User: The target is an N-acetyltransferase domain-containing protein.

Target sequence: MDFKIVNDCSEVDWEIVSETLKAVGMAYHSPDKHKRAFEASHTTVFIYSENRLIGFGRALSDGEYQAAIYDCAVWPEYQGQGIGSLIVQNILEQIPGCSVILYASPGKEGFYQKHQFRRMKTGMALFTDSAAKTKSGFTE

Starting minibinder: SREIERQVEGKKREVRRLAARLREKRAEIAAAGSSLRNQVDIAFIDVYLRRAATAAKRPPSEGTLEGLENLAGSMKNRLEELQ

This is the structural model for those sequences.
């Protein structure tokens, strides 16, 4: 059984990235847009099983002291096996000197808290879909 | 400062001991087969082993101590989950 972790974008099927984000209820875009976003990221991780892309994540960072995590997802069939936790830990390993922020989907805060993230009390967000984000519980 | 150095050294020894236990568990899991779950568990262990190696080289500080405490806690929890 072939299992691998890849930290570069060179052979990624971006259709699968888009379909995975859609399937888990996260924001998703065209494959080309995801490609450009991941390629612009300081840190990426892609998890393969049997040559199938089953999970991924990325972080923006200066590589020095600040980072933000985005687009961490695991294909639904493969959830519940620790892959999401592995993605987060792999990302953190690549940016060991950075403070790391994120905004979790409402109800998913507990997953990140077990990786020692704390709820951030002074976070401010300007979303492009501000009203929708307030309605769905990301902002007040 | 001398107390922080002592605390950091003590925690480094604990992390080293936990790393040895994780290596033993890693070998057991590898011998048991190549299921997806086993491969995920091995990859997760390897993250902690690499973090332990990096942490062993950090100079004493309040930040280093906090990082080592968090790492040791995570390693203990992982060993518990693997039993």
């Amino acid at each position: 059984m072939d299992f691998k972790i890849v930290n570069d974008c060179s052979e990624v099927d971006w259709e699968i990235v888009s379909e995975t984000l859609k399937a888990v209820g996260m924001a998703y875009h065209s494959p080309d847009k995801h490609k450009r976003a991941f390629e612009a990221s300081h840190t990426t991780v892609f998890i393969y099983s049997e040559n199938r892309l089953i999970g991924f994540g990325r972080a923006l960072s200066d590589g020095e002291y600040q980072a933000a995590i985005y687009d961490c997802a695991v294909w639904p069939e493969y959830q519940g096996q620790g892959i999401g936790s592995l993605i987060v830990q792999n990302i953190l390993e690549q940016i060991p000197g950075c403070s790391v922020i994120l905004y979790a989907s409402p109800g998913k805060e507990g997953f990140y808290q077990k990786h020692q993230f704390r709820r951030m009390k002074t976070g401010m967000a300007l979303f492009t879909d501000s009203a929708a984000k307030t309605k769905s519980g990301f902002t007040e | 400062s001398r107390e922080i150095e002592r605390q950091v050294e003590g925690k480094k020894r604990e992390v080293r001991r936990l790393a040895a236990r994780l290596r033993e568990k890693r070998a057991e899991i590898a011998a048991a087969g190549s299921s997806l779950r086993n491969q995920v568990d091995i990859a997760f262990i390897d993250v902690y082993l690499r973090r332990a190696a990096t942490a062993a080289k950090r100079p004493p500080s309040e930040g280093t101590l906090e990082g080592l405490e968090n790492l040791a806690g995570s390693m203990k929890n992982r060993l518990e989950e693997l039993q």

All structures and binding outcomes here are computed predictions, not laboratory measurements.

Is the Q39->Y/S74->T variant a better binder than the starting design?

Advisor: No, it is predicted to be far poorer. In the starting design, Q39 on binder helix 2 hydrogen-bonds to the backbone of target M1 and rests against target F3, while S74 on binder helix 3 hydrogen-bonds to target Q116. The variant has no reliable bound arrangement, and the effects of the two swaps can't be separated. The starting sequence remains the working design.

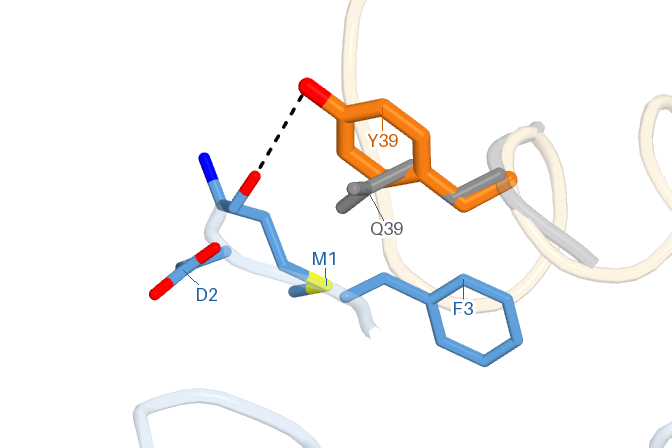
Binder swap Q39->Y near target M1, D2 and F3, with the old side chain gray, the new one orange and target residues blue. The close-ups each come from a single predicted structure, whose polar contacts are dashed; the discussion ignores those that don't recur across predictions.

User: Rate L36->S as positive, negative or null for affinity.

Advisor: Strongly negative, by prediction. L36, on binder helix 2, lies against the aromatic rings of target F3 and Y78. With serine there, the binder can't be placed with confidence. A small polar side chain probably can't cover that hydrophobic patch.

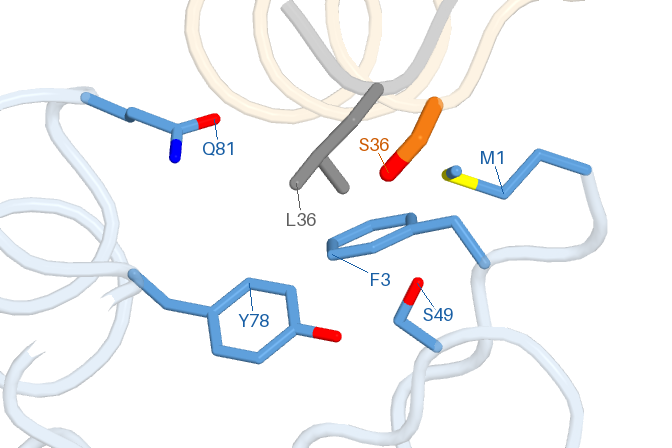
Binder swap L36->S, with target residues including F3 and Y78.

User: Does L36->A/Q39->K make this a weaker binder?

Advisor: Yes, it is expected to be much weaker, and no dependable complex emerges. Binder L36 and Q39 both touch target F3 in the working design. Alanine offers less hydrophobic surface and lysine puts a charge beside the ring, so either could be responsible.

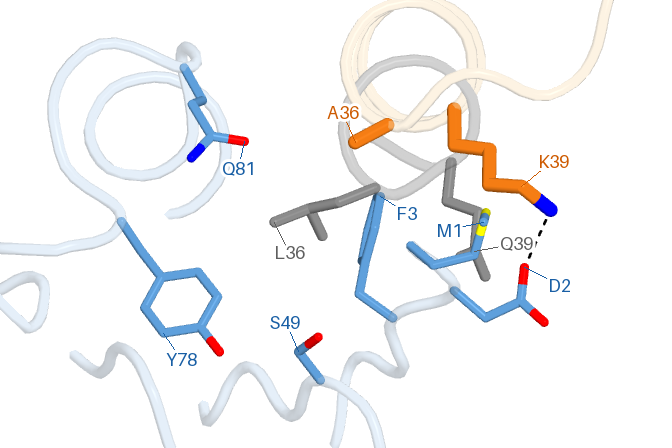
Binder swaps L36->A/Q39->K, with target residues including M1, F3 and Y78.

User: Does the Q39->I variant hold on to the target more tightly?

Advisor: Seemingly not; its modelled grip loosens sharply, leaving its position uncertain. Isoleucine's side chain can't reproduce glutamine's hydrogen bond to the backbone of target M1, and its branch near the main chain may fit poorly beside target F3.

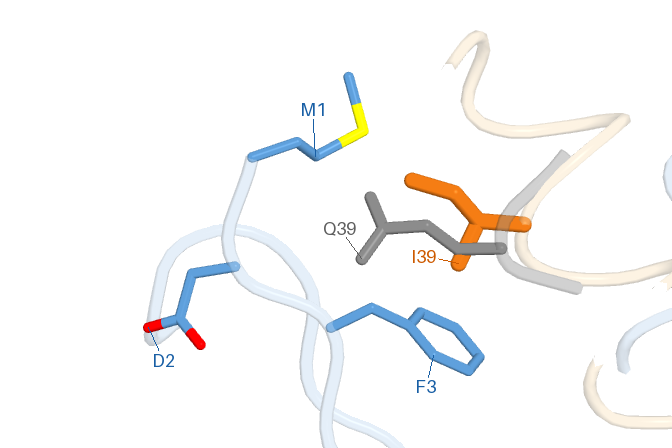
Binder swap Q39->I beside target M1, D2 and F3.

User: Is the R37->W version better than the working design?

Advisor: No, its predicted binding is far poorer. R37, on binder helix 2, only grazes the target loop at G80 and Q81, yet the tryptophan variant finds no convincing placement. Such faint contacts don't explain the loss, though a bulky, rigid ring might crowd the loop.

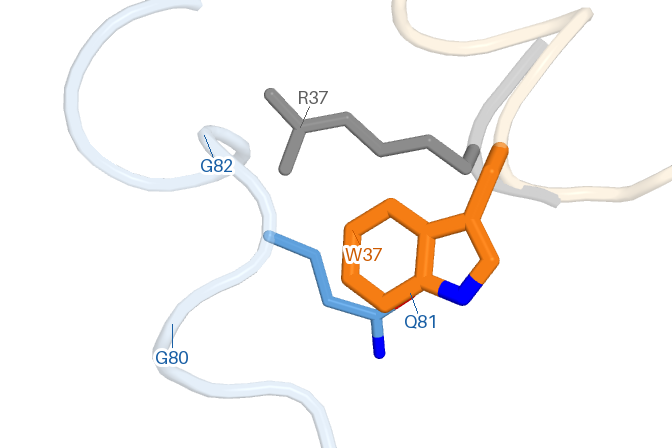
The R37->W variant laid onto the working design's pose, near target G80, Q81 and G82.

User: Is L36->I positive, negative or null for affinity?

Advisor: Negative, according to the prediction. Isoleucine keeps leucine's contact with target Y78 but trades target F3 for M1. Binder R37 gains a hydrogen bond to the backbone of target G80, apparently without making up the difference. Since the two side chains are isomers, shape seems to matter here as well as hydrophobicity.

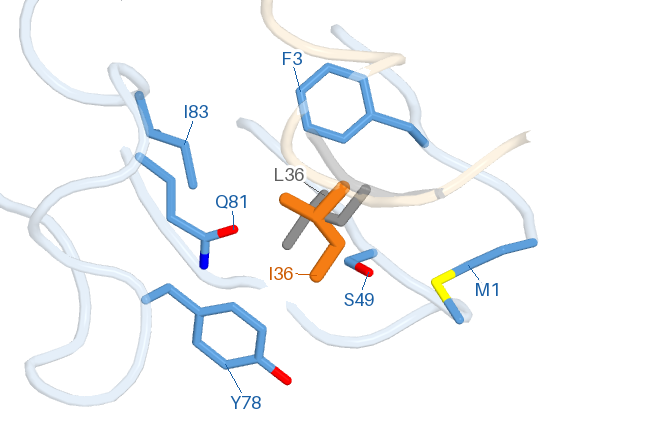
Binder swap L36->I, with target residues including M1, F3 and Y78.

User: Does S34->W/Q39->F weaken binding?

Advisor: Yes, computed binding is far weaker. Binder S34 sits in a loop and just brushes target M1, whose backbone bonds to binder Q39. With both aromatics in place, no trustworthy pose appears. Losing glutamine is a plausible cause, given Q39->I, but the tryptophan may contribute.

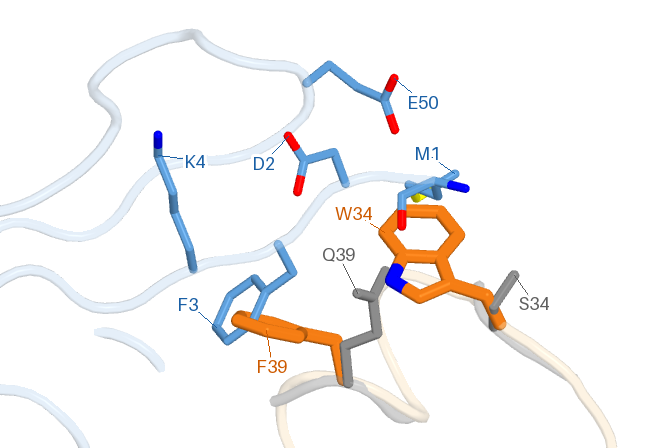
The S34->W/Q39->F variant laid onto the working design's pose, near target M1, D2, F3, K4 and E50.

User: Does V47->W/N70->H give a tighter hold?

Advisor: Seemingly not; the predicted hold is much looser, with no clear docking position. V47 on binder helix 2 ordinarily leans on target Q89, while N70 on binder helix 3 hardly reaches target Q116. Tryptophan may be too large for valine's space, although this pair doesn't isolate it.

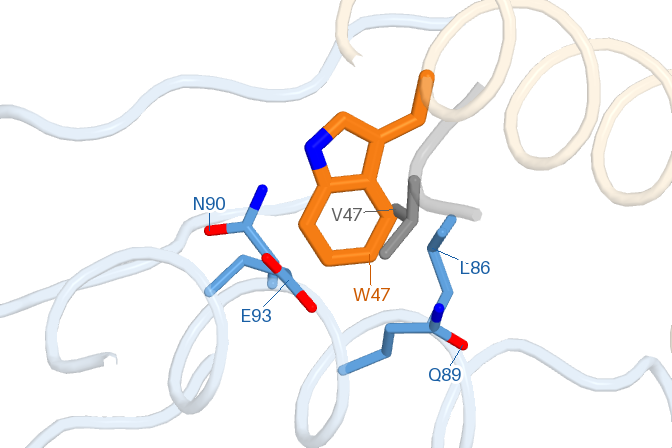
Binder swap V47->W among target L86, Q89, N90 and E93.

User: Does S35->P make a better binder than the working design?

Advisor: No, they're predicted to be on par. Serine and proline alike only skim target M1 from this binder loop, which may be why the swap is tolerated. Binder V47 picks up a contact with target E93, to no evident benefit. The working design keeps serine.

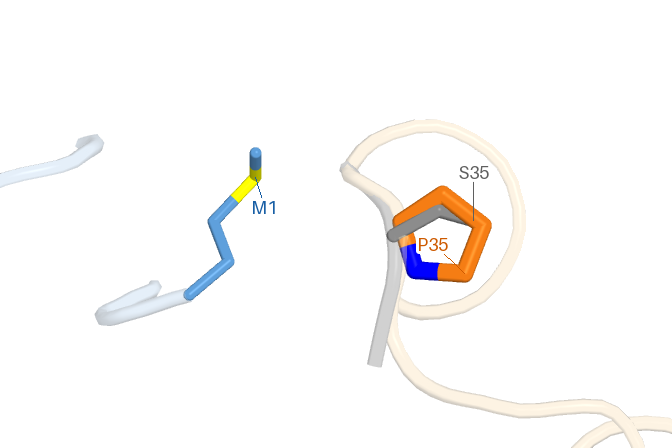
Binder swap S35->P next to target M1.

User: How does Y48->F/E66->Q rate for affinity: positive, negative or null?

Advisor: Positive, as modelled, and this variant becomes the working design. Y48 on binder helix 2 scarcely meets target Q89, whereas phenylalanine settles against it, and binder V47 now reaches target E93 too. Position 66, on binder helix 3, has no lasting target contact before or after. Dropping the hydroxyl may let the ring sit closer, but removing a negative charge could also help, so neither swap earns the credit alone.

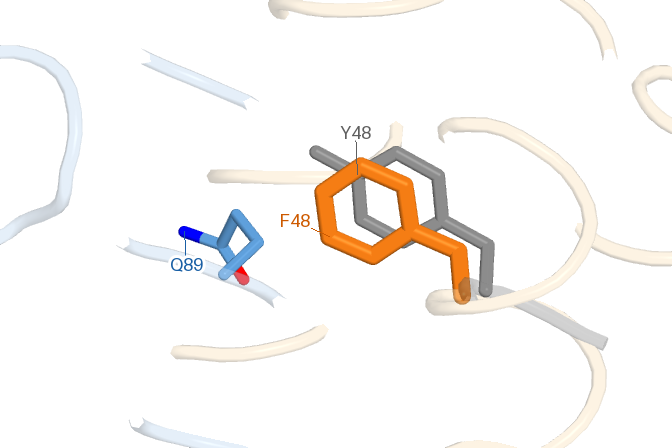
Binder swap Y48->F beside target Q89.

User: Is the binder weaker with V47->S/R50->G?

Advisor: Yes, it is predicted to be weaker than the new working design. Valine lies against target Q89 and E93; serine hydrogen-bonds to both but stays packed only against Q89. R50, also on binder helix 2, forms a salt bridge with target E93, which glycine hardly touches. Binder R51 also loses its hydrogen bond to target Q89. The new bonds seem not to repay these losses, and glycine may loosen the helix.

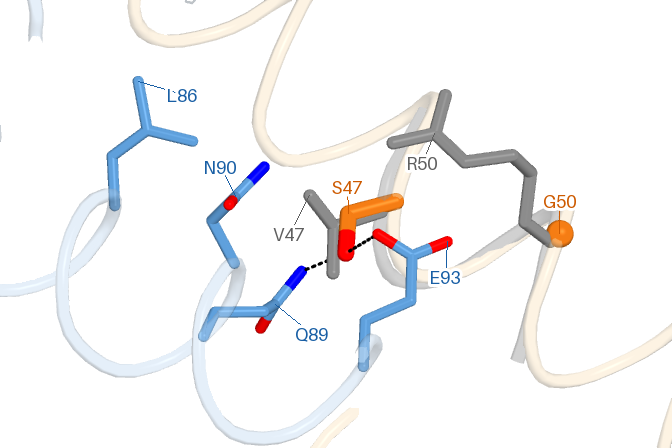
Binder swaps V47->S/R50->G opposite target L86, Q89, N90 and E93.

User: Does the L36->P variant grip more tightly?

Advisor: Apparently not; its computed grip is far looser. In the working design, binder L36 nestles against target M1, F3 and Y78, but with proline no binding mode is well defined. Proline has less reach and lacks a backbone NH, so it may both uncover the patch and disturb helix 2.

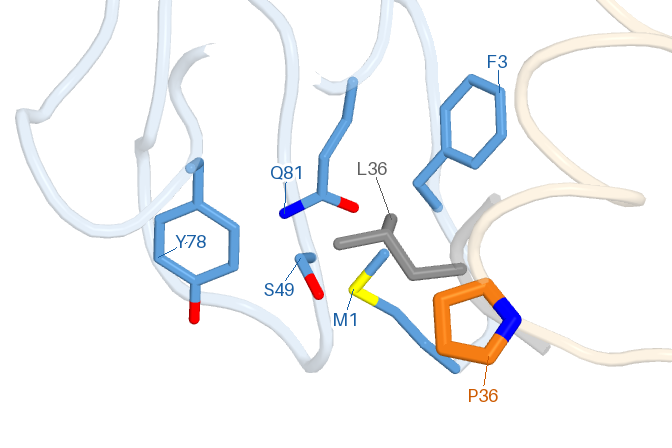
Binder swap L36->P, with target residues including M1, F3 and Y78.

User: Is L36->N/R50->T an improvement on the working design?

Advisor: No, it is expected to bind far more poorly, and its placement is unreliable. Asparagine brings a polar amide to leucine's spot by target M1, F3 and Y78, while threonine can't form the salt bridge with target E93. The other swaps at binder position 36 suggest that losing leucine could suffice, but both changes may matter.

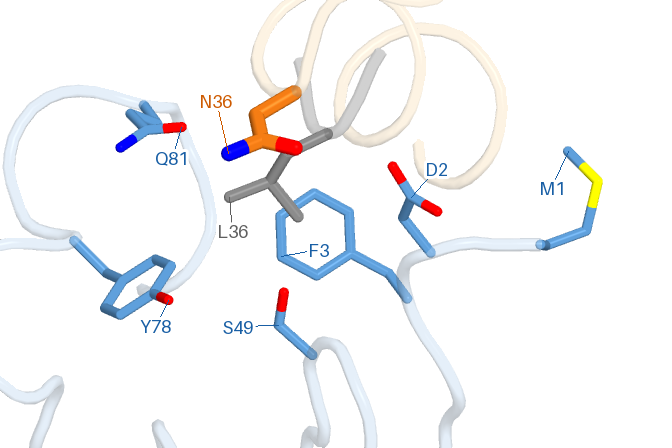
Binder swap L36->N, with target residues including M1, F3 and Y78.

User: Rate the effect of A43->L on affinity.

Advisor: Very negative, in the prediction. A43, on binder helix 2, sits against target L86. Leucine keeps that contact and adds target F3, but binder L36 comes away from target Y78. The larger side chain probably acts as a wedge, gaining contact locally while spoiling the fit nearby.

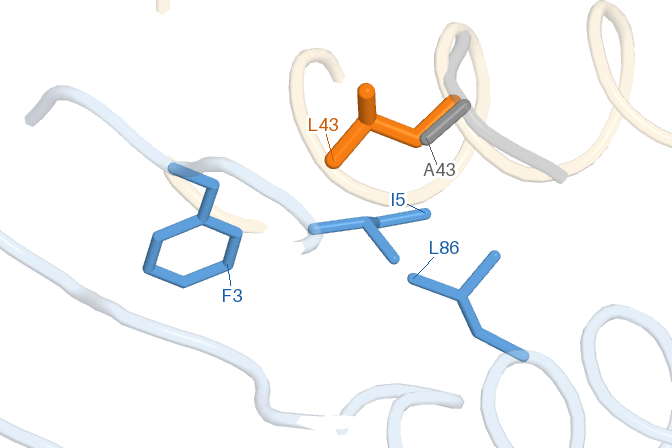
Binder swap A43->L facing target F3, I5 and L86.

User: Does R37->P/E81->G make the binder weaker?

Advisor: Yes, much weaker, as modelled. In the working design, binder R37 rests on target Q81, and E81 on binder helix 3 forms a salt bridge with target K114. Proline barely reaches target Q81, and glycine makes no stable contact. Both also tend to destabilize helices, so the cost could come from lost contacts, a less steady fold, or both.

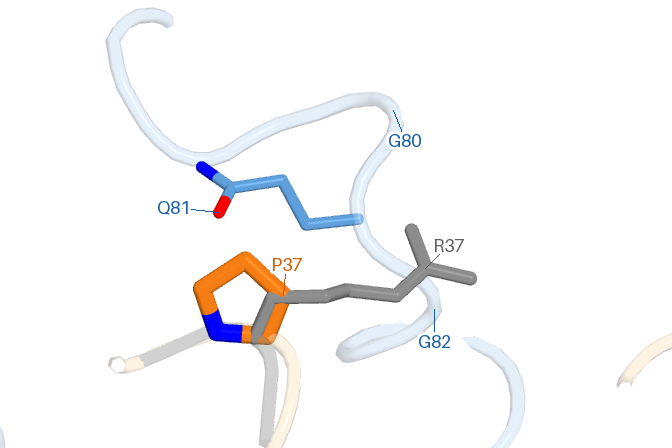
Binder swap R37->P beside target G80, Q81 and G82.

User: Does V40->Y/F48->N hold the target more firmly?

Advisor: Seemingly not; the predicted hold weakens greatly, and no credible complex forms. V40, on binder helix 2, tucks against target F3, G82 and I83, where tyrosine probably lacks room. Asparagine also removes the binder ring that meets target Q89, so the blame may be shared.

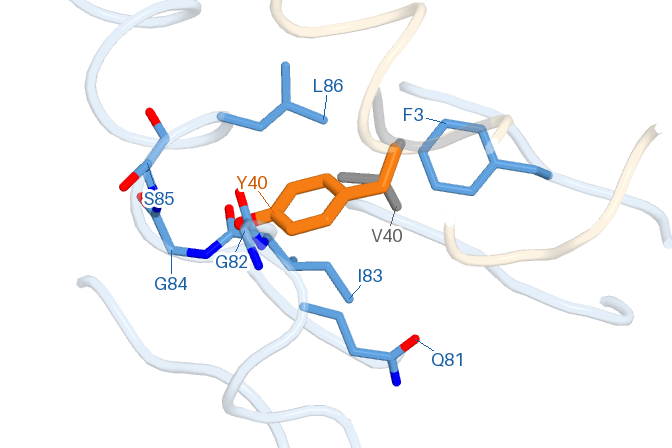
Binder swap V40->Y, with the variant laid onto the working design's pose near target F3, G82, I83 and their neighbours.

User: Is the V40->I version a better binder than the working design?

Advisor: No, their predicted binding is about equal. Isoleucine retains target F3 and I83 but loses G82, and binder R37 leaves target Q81. In exchange, binder V47 meets target N90, binder N70 meets target Q116, and binder N77 hydrogen-bonds to the backbone of target K114. Gains and losses appear to cancel, and valine stays.

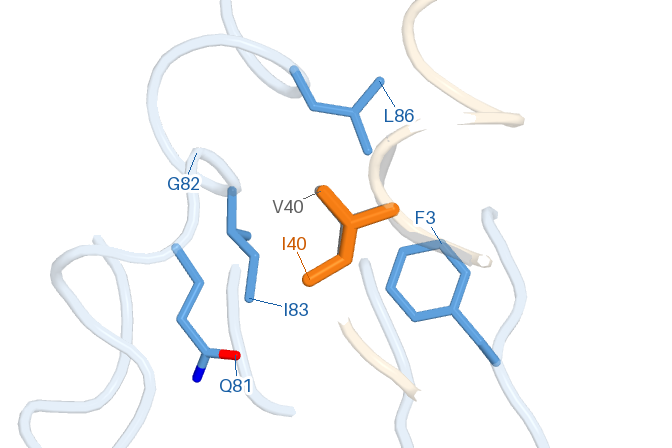
Binder swap V40->I among target F3, Q81, G82, I83 and L86.

User: Is F44->L positive, negative or null for affinity?

Advisor: Strongly positive, by prediction, so it joins the working design. On binder helix 2, leucine touches target S85, L86 and Q89, just as phenylalanine does. The new contacts are on binder helix 3, where N70 lies against target Q116 and N77 hydrogen-bonds to the backbone of target K114. The smaller side chain may let the binder seat more snugly. However, V40->I gains those contacts too without improving, so they aren't a full explanation.

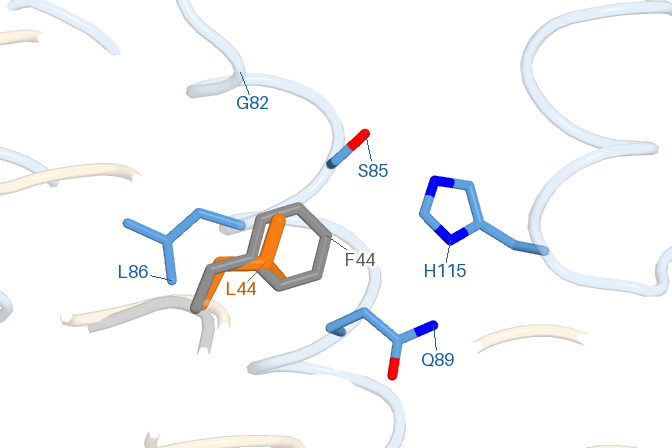
Binder swap F44->L among target G82, S85, L86, Q89 and H115.

User: Which design is best overall?

Advisor: The one carrying F44->L/Y48->F/E66->Q. It is predicted to bind far better than the starting design, and its interface is modelled with confidence.

Final sequence: SREIERQVEGKKREVRRLAARLREKRAEIAAAGSSLRNQVDIALIDVFLRRAATAAKRPPSEGTLQGLENLAGSMKNRLEELQ

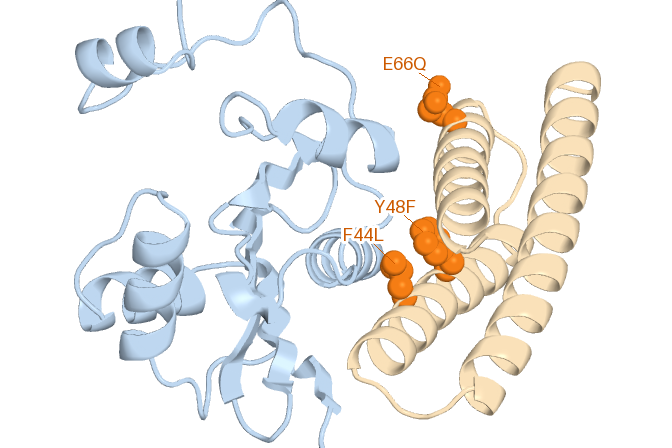
The whole final complex, with the target pale blue, the binder pale orange and side chains that differ from the start as orange spheres.

User: What does this target want from a binder?

Advisor: The predictions favor a closely fitted hydrophobic face on binder helix 2. L36, Q39, V40 and A43 of that helix gather around target F3. Leucine is preferred at 36, where it spans target F3 and Y78, and glutamine at 39, beside target M1. Position 40 accepts valine or isoleucine, and 43 does far better with alanine than leucine. Against target S85, L86 and Q89, binder position 44 favors leucine over phenylalanine. Binder F48 also meets target Q89, though its benefit is seen only together with Q66.

Polar contacts border this face. Next to binder V47, which covers target Q89 and E93, binder R50 pairs with target E93 and binder R51 hydrogen-bonds to target Q89. From helix 3, binder N70 touches target Q116, while binder N77 and E81 engage target K114. These look worth keeping, although no single swap tests them.

The predictions argue against replacing binder L36 or Q39, or adding much bulk at 37 or 43. Paired swaps suggest similar caution about large aromatics at 40 and 47 and about removing the salt bridges. Every variant with a new proline or glycine in a helix fares worse, whereas proline is tolerated in the loop at 35.